The starting design is a 72-residue minibinder that lays two helices against a response regulator receiver protein from Hyphomicrobiales. The structures here are computed, and each verdict comes from a predicted interface score, with no affinity ever measured.

Target: MEVRARILIVEDEWLIAEDHAASLREAGYVVVGPVPSVKQALQAMENQEIDLALLDIQLWKEMSLPLAEHLKAKGVPFAFLSGYSDQKLPPDLSDREVIPKPVDAAFLAEAVARLCKHTG

Starting binder: MSRAELERELRRLQRQHRRYYRAQRRVRAEERRNRRRASPEERAHWEFRLRRLEYLLETLEDAIREVEEELA

In silico complex, binder last:
């Protein structure tokens, strides 16, 4: 069996998080989480290696931007998912991919595959 | 896009819409079960979740209409 990348999913709507996780698992990835908050995402990163992260921009009562800055500093590739509330990204994050929600399973898997080939 | 590709896209969108519609129904049911005892924070949280789901459903409905128009 081929070893697959470990993908962190940060999404606070559980049914959507489960949908994305199932899609990536079916594509052969290992899913870390999903986790609903920046705090839990940081804890997951301390406990295991992460190859790529998918970040909902707007979580309940917080934005994922501090986590994105942390991932950038550590050289971990990531993309944002954009939903209801369109937020402007800081200039130092404006080059990151933003995937509009709702996202289909095939597109999500292809985006992860593309991003995993570009080590950050 | 070919007719076959449009028909596959329509079915995909409809499946996703059904999943998110079920999610919305579950959130509304949770709200109904707990409304009388809910804190202001819990009420705000359900409202946040429902607004996001409503946006996603509307986006899918618009996409479905566009594909249906191309198939017509």
């Amino acid at each position: 069996m081929e070893v697959r990348a470990r993908i962190l999913i940060v999404e606070d709507e559980w049914l959507i998080a489960e949908d994305h996780a199932a899609s990536l698992r079916e594509a052969g990835y290992v899913v870390v989480g999903p986790v609903p908050s920046v705090k839990q995402a940081l804890q997951a990163m301390e406990n295991q290696e992460i190859d790529l992260a998918l970040l909902d921009i707007q979580l309940w009562k917080e934005m994922s931007l501090p986590l994105a800055e942390h991932l950038k500093a550590k050289g971990v590739p990531f993309a944002f998912l954009s939903g209801y509330s369109d937020q402007k990204l800081p200039p130092d994050l404006s080059d990151r991919e933003v995937i509009p929600k709702p996202v289909d399973a095939a597109f999500l898997a292809e985006a992860v595959a593309r991003l995993c080939k570009h080590t950050g | 896009m070919s007719r076959a590709e449009l028909e596959r896209e329509l079915r995909r969108l409809q499946r996703q819409h059904r999943r998110y519609y079920r999610a919305q129904r579950r959130v509304r049911a949770e709200e109904r079960r707990n409304r009388r005892r809910a804190s202001p924070e819990e009420r705000a949280h359900w409202e946040f979740r429902l607004r996001r789901l409503e946006y996603l459903l509307e986006t899918l409905e618009d996409a479905i209409r566009e594909v249906e128009e191309e198939l017509a």

The binder's first helix runs past the target's L15, I16, D19, V103 and D104. Its second helix covers the loops that carry the target's E13, W60, Y84 and P102. Each round edits the binder in the baseline, the best design so far.

## Round 1: R19 and F48

What does R19->A + F48->I do? R19 forms a salt bridge with the target's D19, and F48 rests against the target's Q58, L59 and W60.

The modelled interface deteriorates sharply, and the binder can no longer be placed reliably. A charge pair and a flat ring go together, so either loss could be responsible.

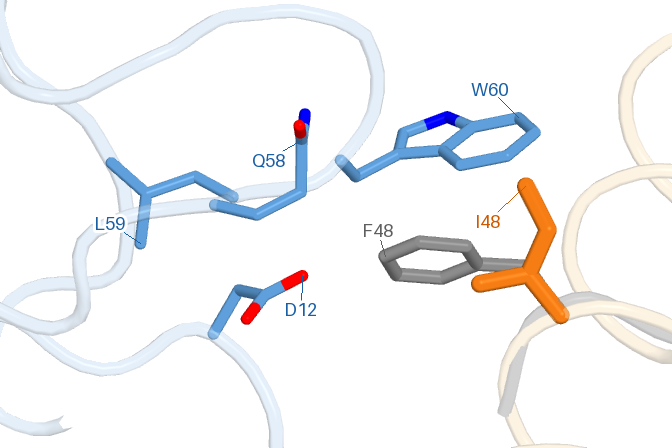
F48->I, laid onto the earlier pose near the target's D12, Q58, L59 and W60, with the old side chain gray, the new one orange and target residues blue. Here and below, any dashes link polar atoms that lie close in one sampled model; a bond that most other predictions lack is treated as absent in the text.

## Round 2: R12 and Q16

How does R12->H + Q16->F fare? R12 lies against the target's D104, while Q16 hydrogen-bonds to the backbone of its V103.

The modelled interaction gets weaker. H12 finds no lasting partner, F16 leans on D104, and the binder's R26 leaves the target's L15. Phenylalanine cannot supply the hydrogen bond, which may be part of the cost.

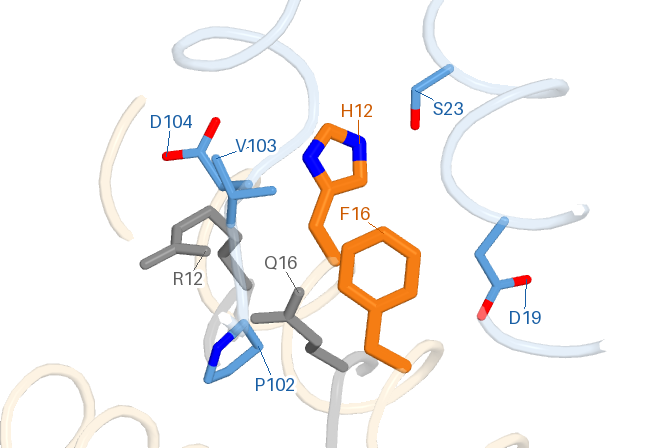
Q16->F and R12->H beside the target's P102, V103 and D104.

## Round 3: F48 and Y55

Can flexible chains replace rings in F48->L + Y55->M? F48 meets the target's W60 loop, and Y55 covers its G83 and Y84.

The variant is far inferior by the score, with no dependable pose. Both replacements are hydrophobic, which suggests that greasiness alone is not enough at one or both sites.

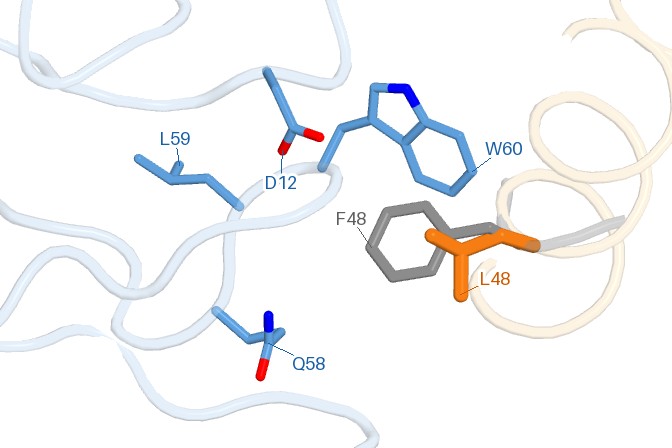
F48->L, laid onto the earlier pose near the target's Q58, L59 and W60.

## Round 4: Edits on both helices

What follows from R19->A + A44->Q + R51->F + L60->K? On the target, R19 pairs with D19, A44 grazes W60, R51 lies on Y84 and L60 on P102.

By the model, this binder is much less likely to bind. Its placement is uncertain, and although the D19 bridge is again removed, four simultaneous edits leave the cause open.

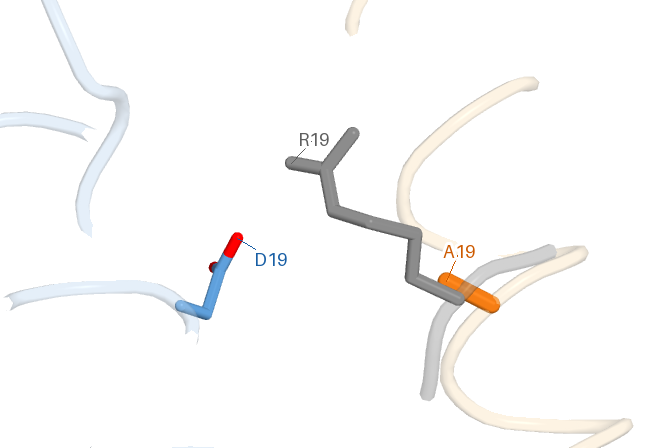
R19->A, laid onto the earlier pose opposite the target's D19.

## Round 5: Y20 and F48

Where does Y20->F + F48->Q lead? Y20 sits against the target's I16, and F48 against its W60 loop.

The predicted effect is strongly negative, and no trustworthy pose emerges. Position 20 loses only a hydroxyl while position 48 loses its ring, though the two effects cannot be separated.

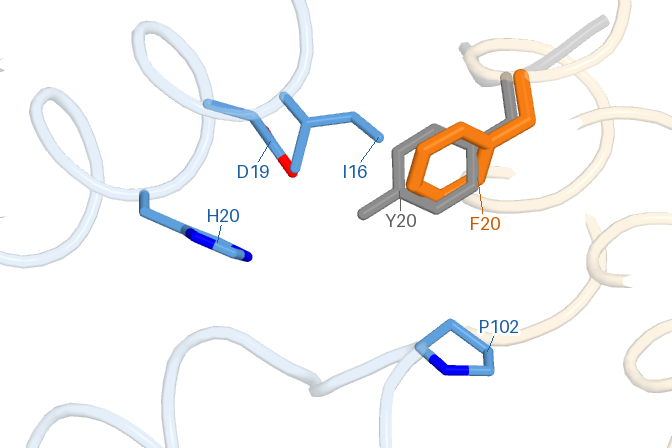
Y20->F, laid onto the earlier pose near the target's I16, D19 and H20.

## Round 6: Y20 and H45

And Y20->V + H45->E? Y20 touches the target's I16, and H45 its W60.

The modelled interaction gets much weaker, leaving the binder's position unresolved. Valine has less reach than tyrosine, and glutamate may be unwelcome near the target's acidic D12 and E13.

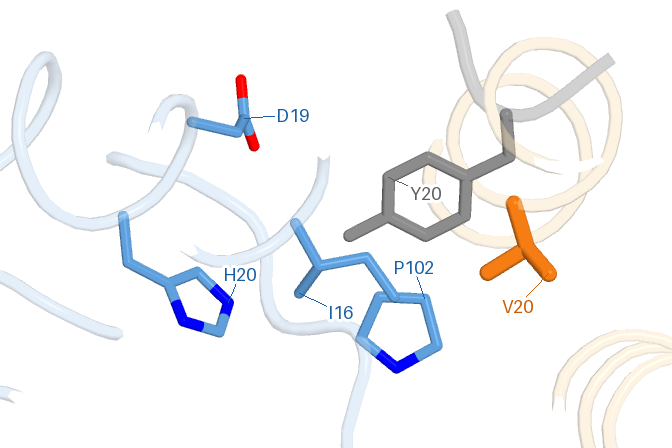
Y20->V near the target's I16, D19 and H20.

## Round 7: Along the second helix

What comes of E41->Y + A44->L + L53->I + L60->M? E41 bridges to the target's K61, A44 and L53 brush its W60 and I16 respectively, and L60 rests on its P102.

The modelled interface deteriorates. Y41 hydrogen-bonds to W60 and lies against W60 and K61, M60 keeps P102, and L44 and I53 make only glancing contact. The lost salt bridge may outweigh these gains, and the binder's E9 now sits near the target's like-charged D104.

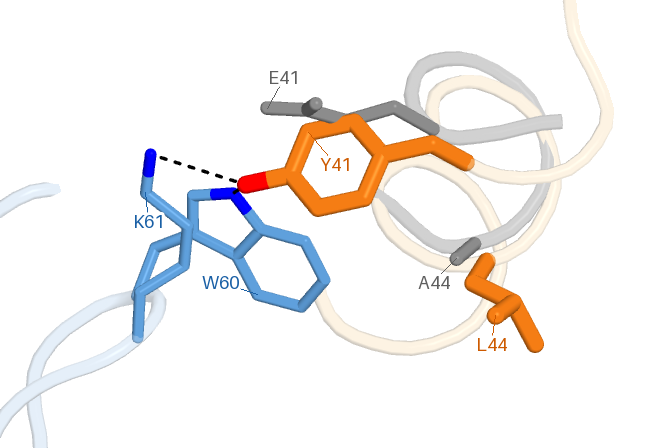
E41->Y and A44->L beside the target's W60 and K61.

## Round 8: Q16 and Y55

Does Q16->I + Y55->Q suit the target? Q16 bonds to its V103 backbone, and Y55 spans its G83 and Y84.

This design is inferior by the score. I16 of the binder lies against the target's D104, and Q55 just reaches the target's S85. Losing the hydrogen bond, the ring's packing or both could explain it.

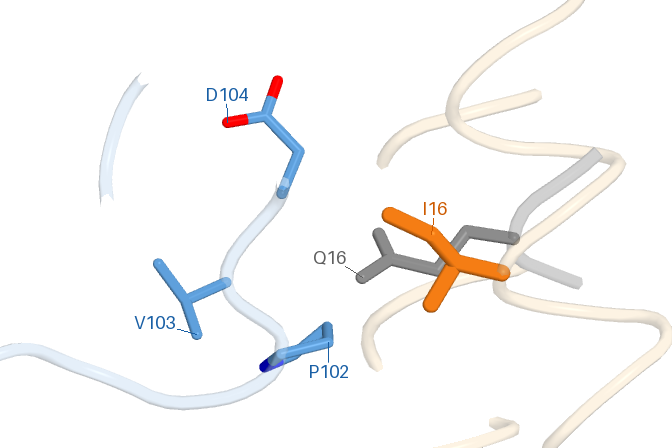
Q16->I near the target's P102, V103 and D104.

## Round 9: R52 and A63

What about R52->K + A63->M? R52 forms salt bridges with the target's D12 and D56, while A63 has no regular partner.

The modelled interface improves, and this becomes the baseline. K52 keeps both bridges and adds the target's E11, despite the nearby positive K101. M63 grazes the target's P102, and the binder's L56 gains the target's I16. Lysine may fit the acidic cluster better, but the credit cannot be assigned to one edit.

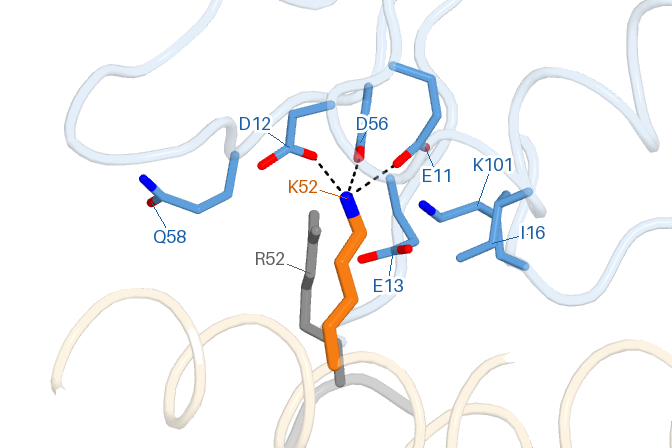
R52->K among the target's E11, D12, D56 and K101.

## Round 10: Y55 and L56

How does the interface take Y55->H + L56->E? Y55 lies on the target's G83 and Y84, and L56 on its I16, K101 and P102.

The predicted effect is negative. Yet both sites keep their neighbours, H55 adds a hydrogen bond to the G83 backbone, and E56 bridges to K101. The contacts do not explain the drop, though stripping water from a charge beside I16 and P102 could be costly.

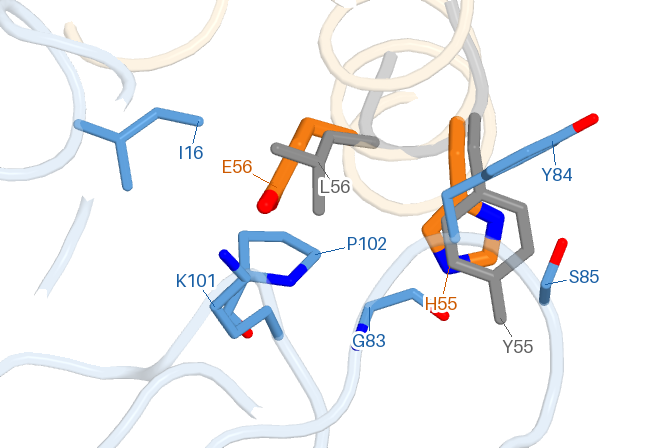
L56->E and Y55->H near the target's I16, G83, Y84, K101 and P102.

## Round 11: Y20 and L56

What happens with Y20->F + L56->F? In this baseline Y20 touches the target's I16 and hydrogen-bonds to its D19, and L56 sits among its I16, K101 and P102.

The model rates binding as less likely. F20 lies on the target's L15 and I16 but gives up D19, while F56 keeps leucine's partners. The missing hydroxyl is a plausible cause, as is extra bulk at 56.

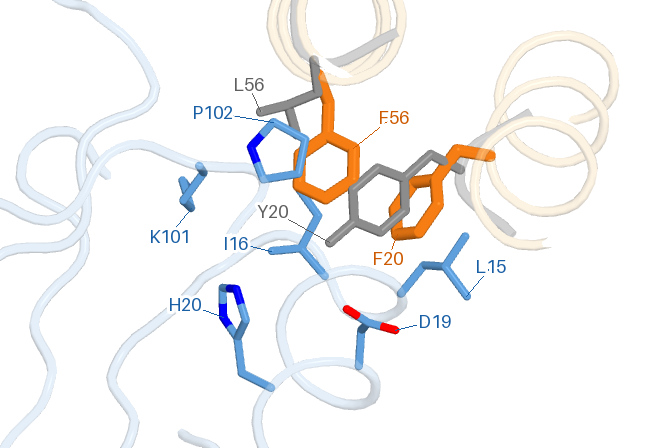
Y20->F and L56->F near the target's L15, I16, D19, K101 and P102.

## Round 12: R12 and H45

What is the effect of R12->H + H45->I? R12 now forms a salt bridge with the target's D104, and H45 rests on its W60.

The modelled interface deteriorates badly, and no pose is convincing. Histidine is shorter than arginine and mostly neutral, so it probably cannot keep the bridge, and isoleucine offers W60 no flat face.

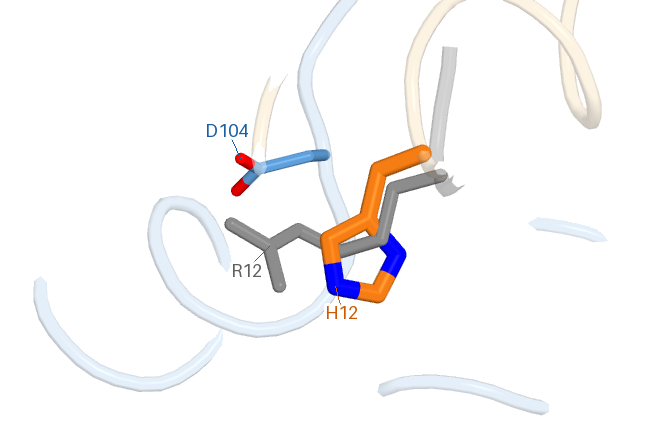
R12->H opposite the target's D104.

## Round 13: Across the interface

How does Q16->T + F48->L + L53->D + L60->R turn out? On the target, Q16 bonds to V103, F48 meets the W60 loop, L53 touches E13 and I16, and L60 touches P102.

By the score it is far inferior, and the model cannot settle on a placement. Suspects include another lost ring at 48 and an aspartate beside the acidic E13.

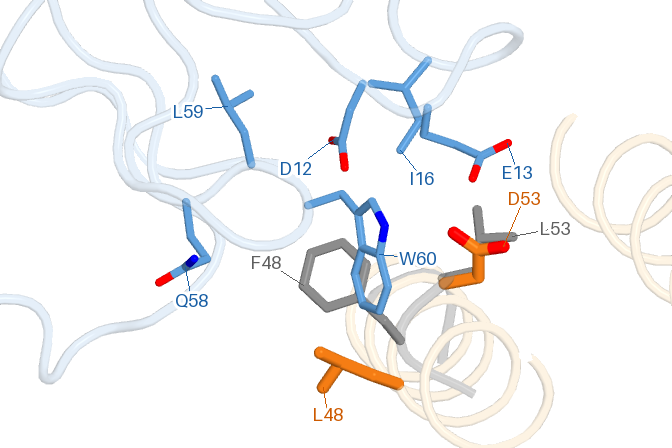
F48->L and L53->D, laid onto the earlier pose near the target's E13, I16, L59 and W60.

## Round 14: R26 and R49

What do we get from R26->L + R49->K? R26 skims the target's L15, and R49 bridges to its E13.

The predicted effect is about neutral, so the baseline stays. L26 settles against L15, while K49 touches E13 without a salt bridge. A gain may cancel a loss, or neither site may matter much.

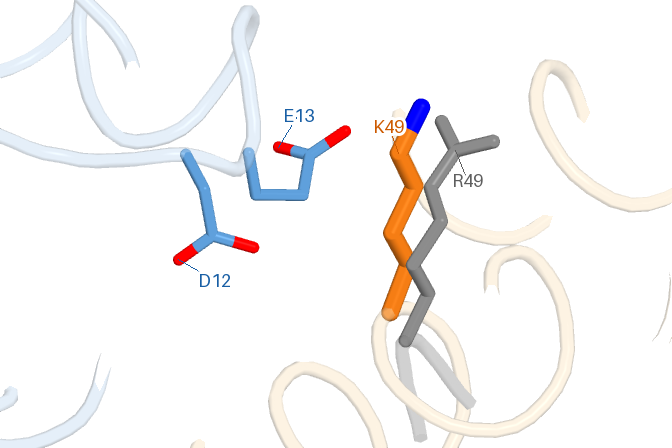
R49->K near the target's D12 and E13.

## Round 15: Two edits per helix

What does the model make of R12->H + Y20->E + Y55->F + L56->V? On the target, R12 pairs with D104, Y20 meets I16 and D19, Y55 covers G83 and Y84, and L56 touches I16, K101 and P102.

The modelled interaction becomes far weaker, with no credible pose. Glutamate at 20 would face the negative D19, a likely penalty, but the other edits may contribute.

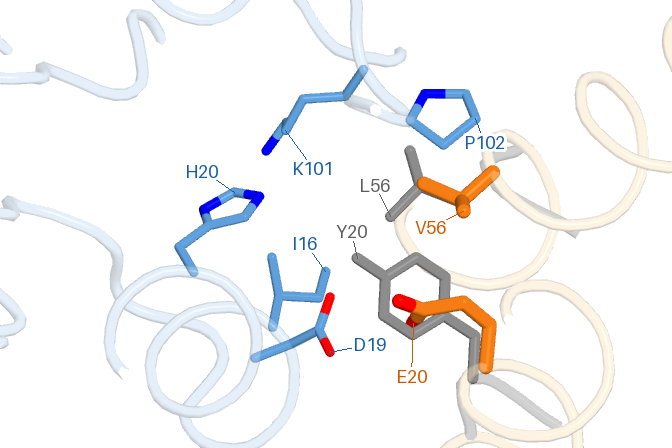
Y20->E and L56->V near the target's I16, D19, K101 and P102.

## Round 16: Q16 and the second helix

Where does Q16->R + H45->R + F48->H + E58->G leave us? Q16 bonds to the target's V103, H45 and F48 both touch its W60, and E58 has no steady partner.

The modelled interface is essentially unchanged, and the edits are not kept. R16 retains the backbone bond and bridges to the target's D19. R45 and H48 both stay on W60 and engage the target's D12, by salt bridge and hydrogen bond respectively. The binder's Y20 and A23 lose some packing, perhaps offsetting this. Histidine may succeed phenylalanine here because it too is a flat ring.

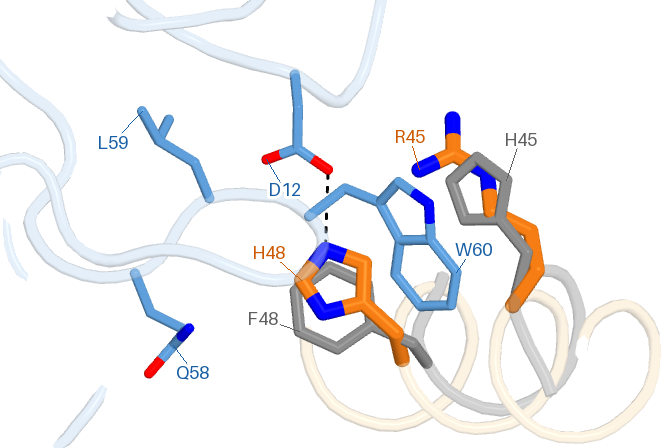
F48->H and H45->R near the target's D12 and W60.

## Round 17: A44 and L60

How much does A44->G + L60->N change? A44 only brushes the target's W60, and L60 lies on its P102.

The predicted effect is large and negative. G44 still brushes W60, N60 hardly reaches P102, and although the binder's M63 moves onto that proline, its Y20 loses the target's D19. Asparagine is probably a poor cover for proline, and glycine may loosen the helix.

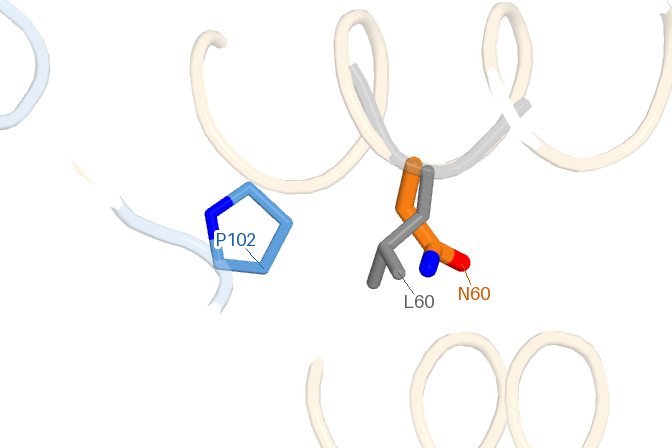
L60->N beside the target's P102.

## Round 18: L53 and T59

What results from L53->F + T59->G? L53 touches the target's E13 and I16, and T59 its P102.

The modelled interaction gets stronger, giving a new baseline. F53 keeps both partners, G59 hardly meets P102, and the binder's K52 now also lies against E13 and I16. The larger ring may fill the space better, or the smaller glycine may let the helix settle.

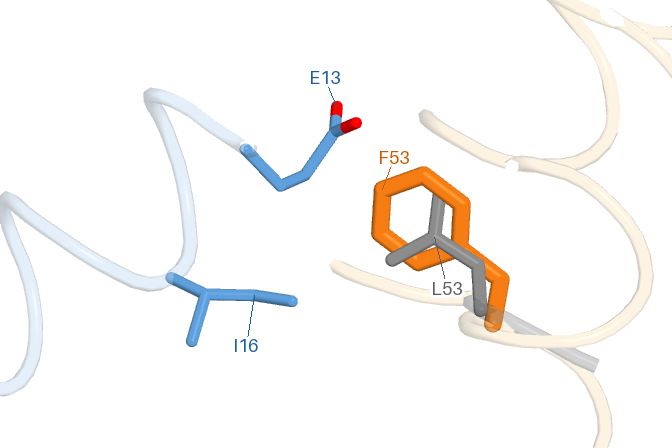
L53->F against the target's E13 and I16.

## Round 19: E9, R11, F48 and K52

What does E9->Y + R11->A + F48->H + K52->N bring? E9 sits near the target's like-charged D104, R11 has no lasting contact, F48 meets the target's W60 loop, and K52 bridges to its E11, D12 and D56 close to K101.

The variant is superior by the score and becomes the baseline. Y9 lies on the target's D104 and F107, and A11 stays clear. H48 hydrogen-bonds to the target's D12 and Y84 while resting on W60 and Y84, and N52 also touches Y84. Relief of two like-charge pairs and the new contacts may together outweigh the lost bridges.

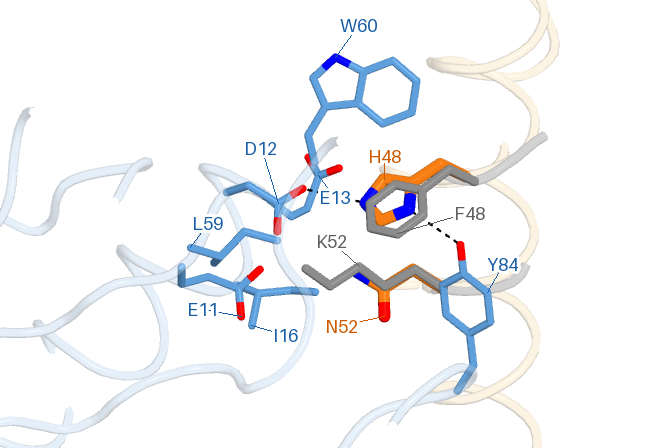
K52->N and F48->H near the target's E11, D12, W60 and Y84.

## What the target wants

The best design carries E9->Y + R11->A + F48->H + R52->N + L53->F + T59->G + A63->M. It is far superior to the start by the score, and its interface is predicted with confidence.

Final binder: MSRAELERYLARLQRQHRRYYRAQRRVRAEERRNRRRASPEERAHWEHRLRNFEYLLEGLEDMIREVEEELA

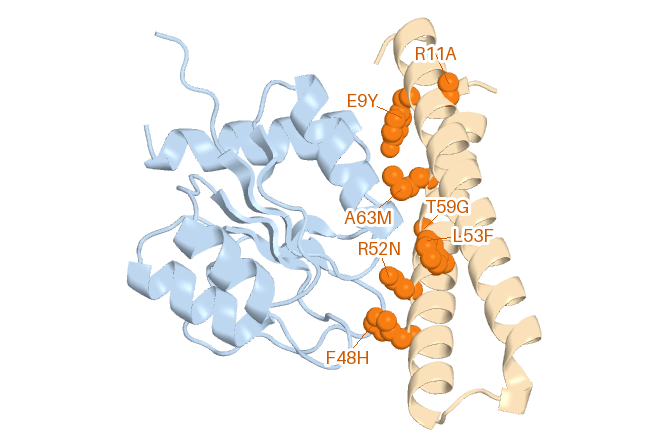
The final complex, with the target pale blue, the binder pale orange and side chains that differ from the start as orange spheres.

Since every round combines edits, each preference is an inference. On the first helix, the predictions favor arginines at 12 and 19 for the target's D104 and D19, a hydrogen-bond donor at 16 for its V103 backbone, and tyrosine at 20 for its D19. Tyrosine at 9 adds contact with the target's F107.

On the second helix, they favor a flat ring at 48 and histidine or arginine at 45 against the target's W60, with glutamate at 41 for its K61. They also favor phenylalanine at 53 by the target's I16, tyrosine at 55 on its Y84, and leucines at 56 and 60 over its P102. Position 52 need not be charged.

The predictions argue against ringless side chains at 48, histidine at 12, polar or charged residues at 56 and 60, and acids facing the target's own acidic residues.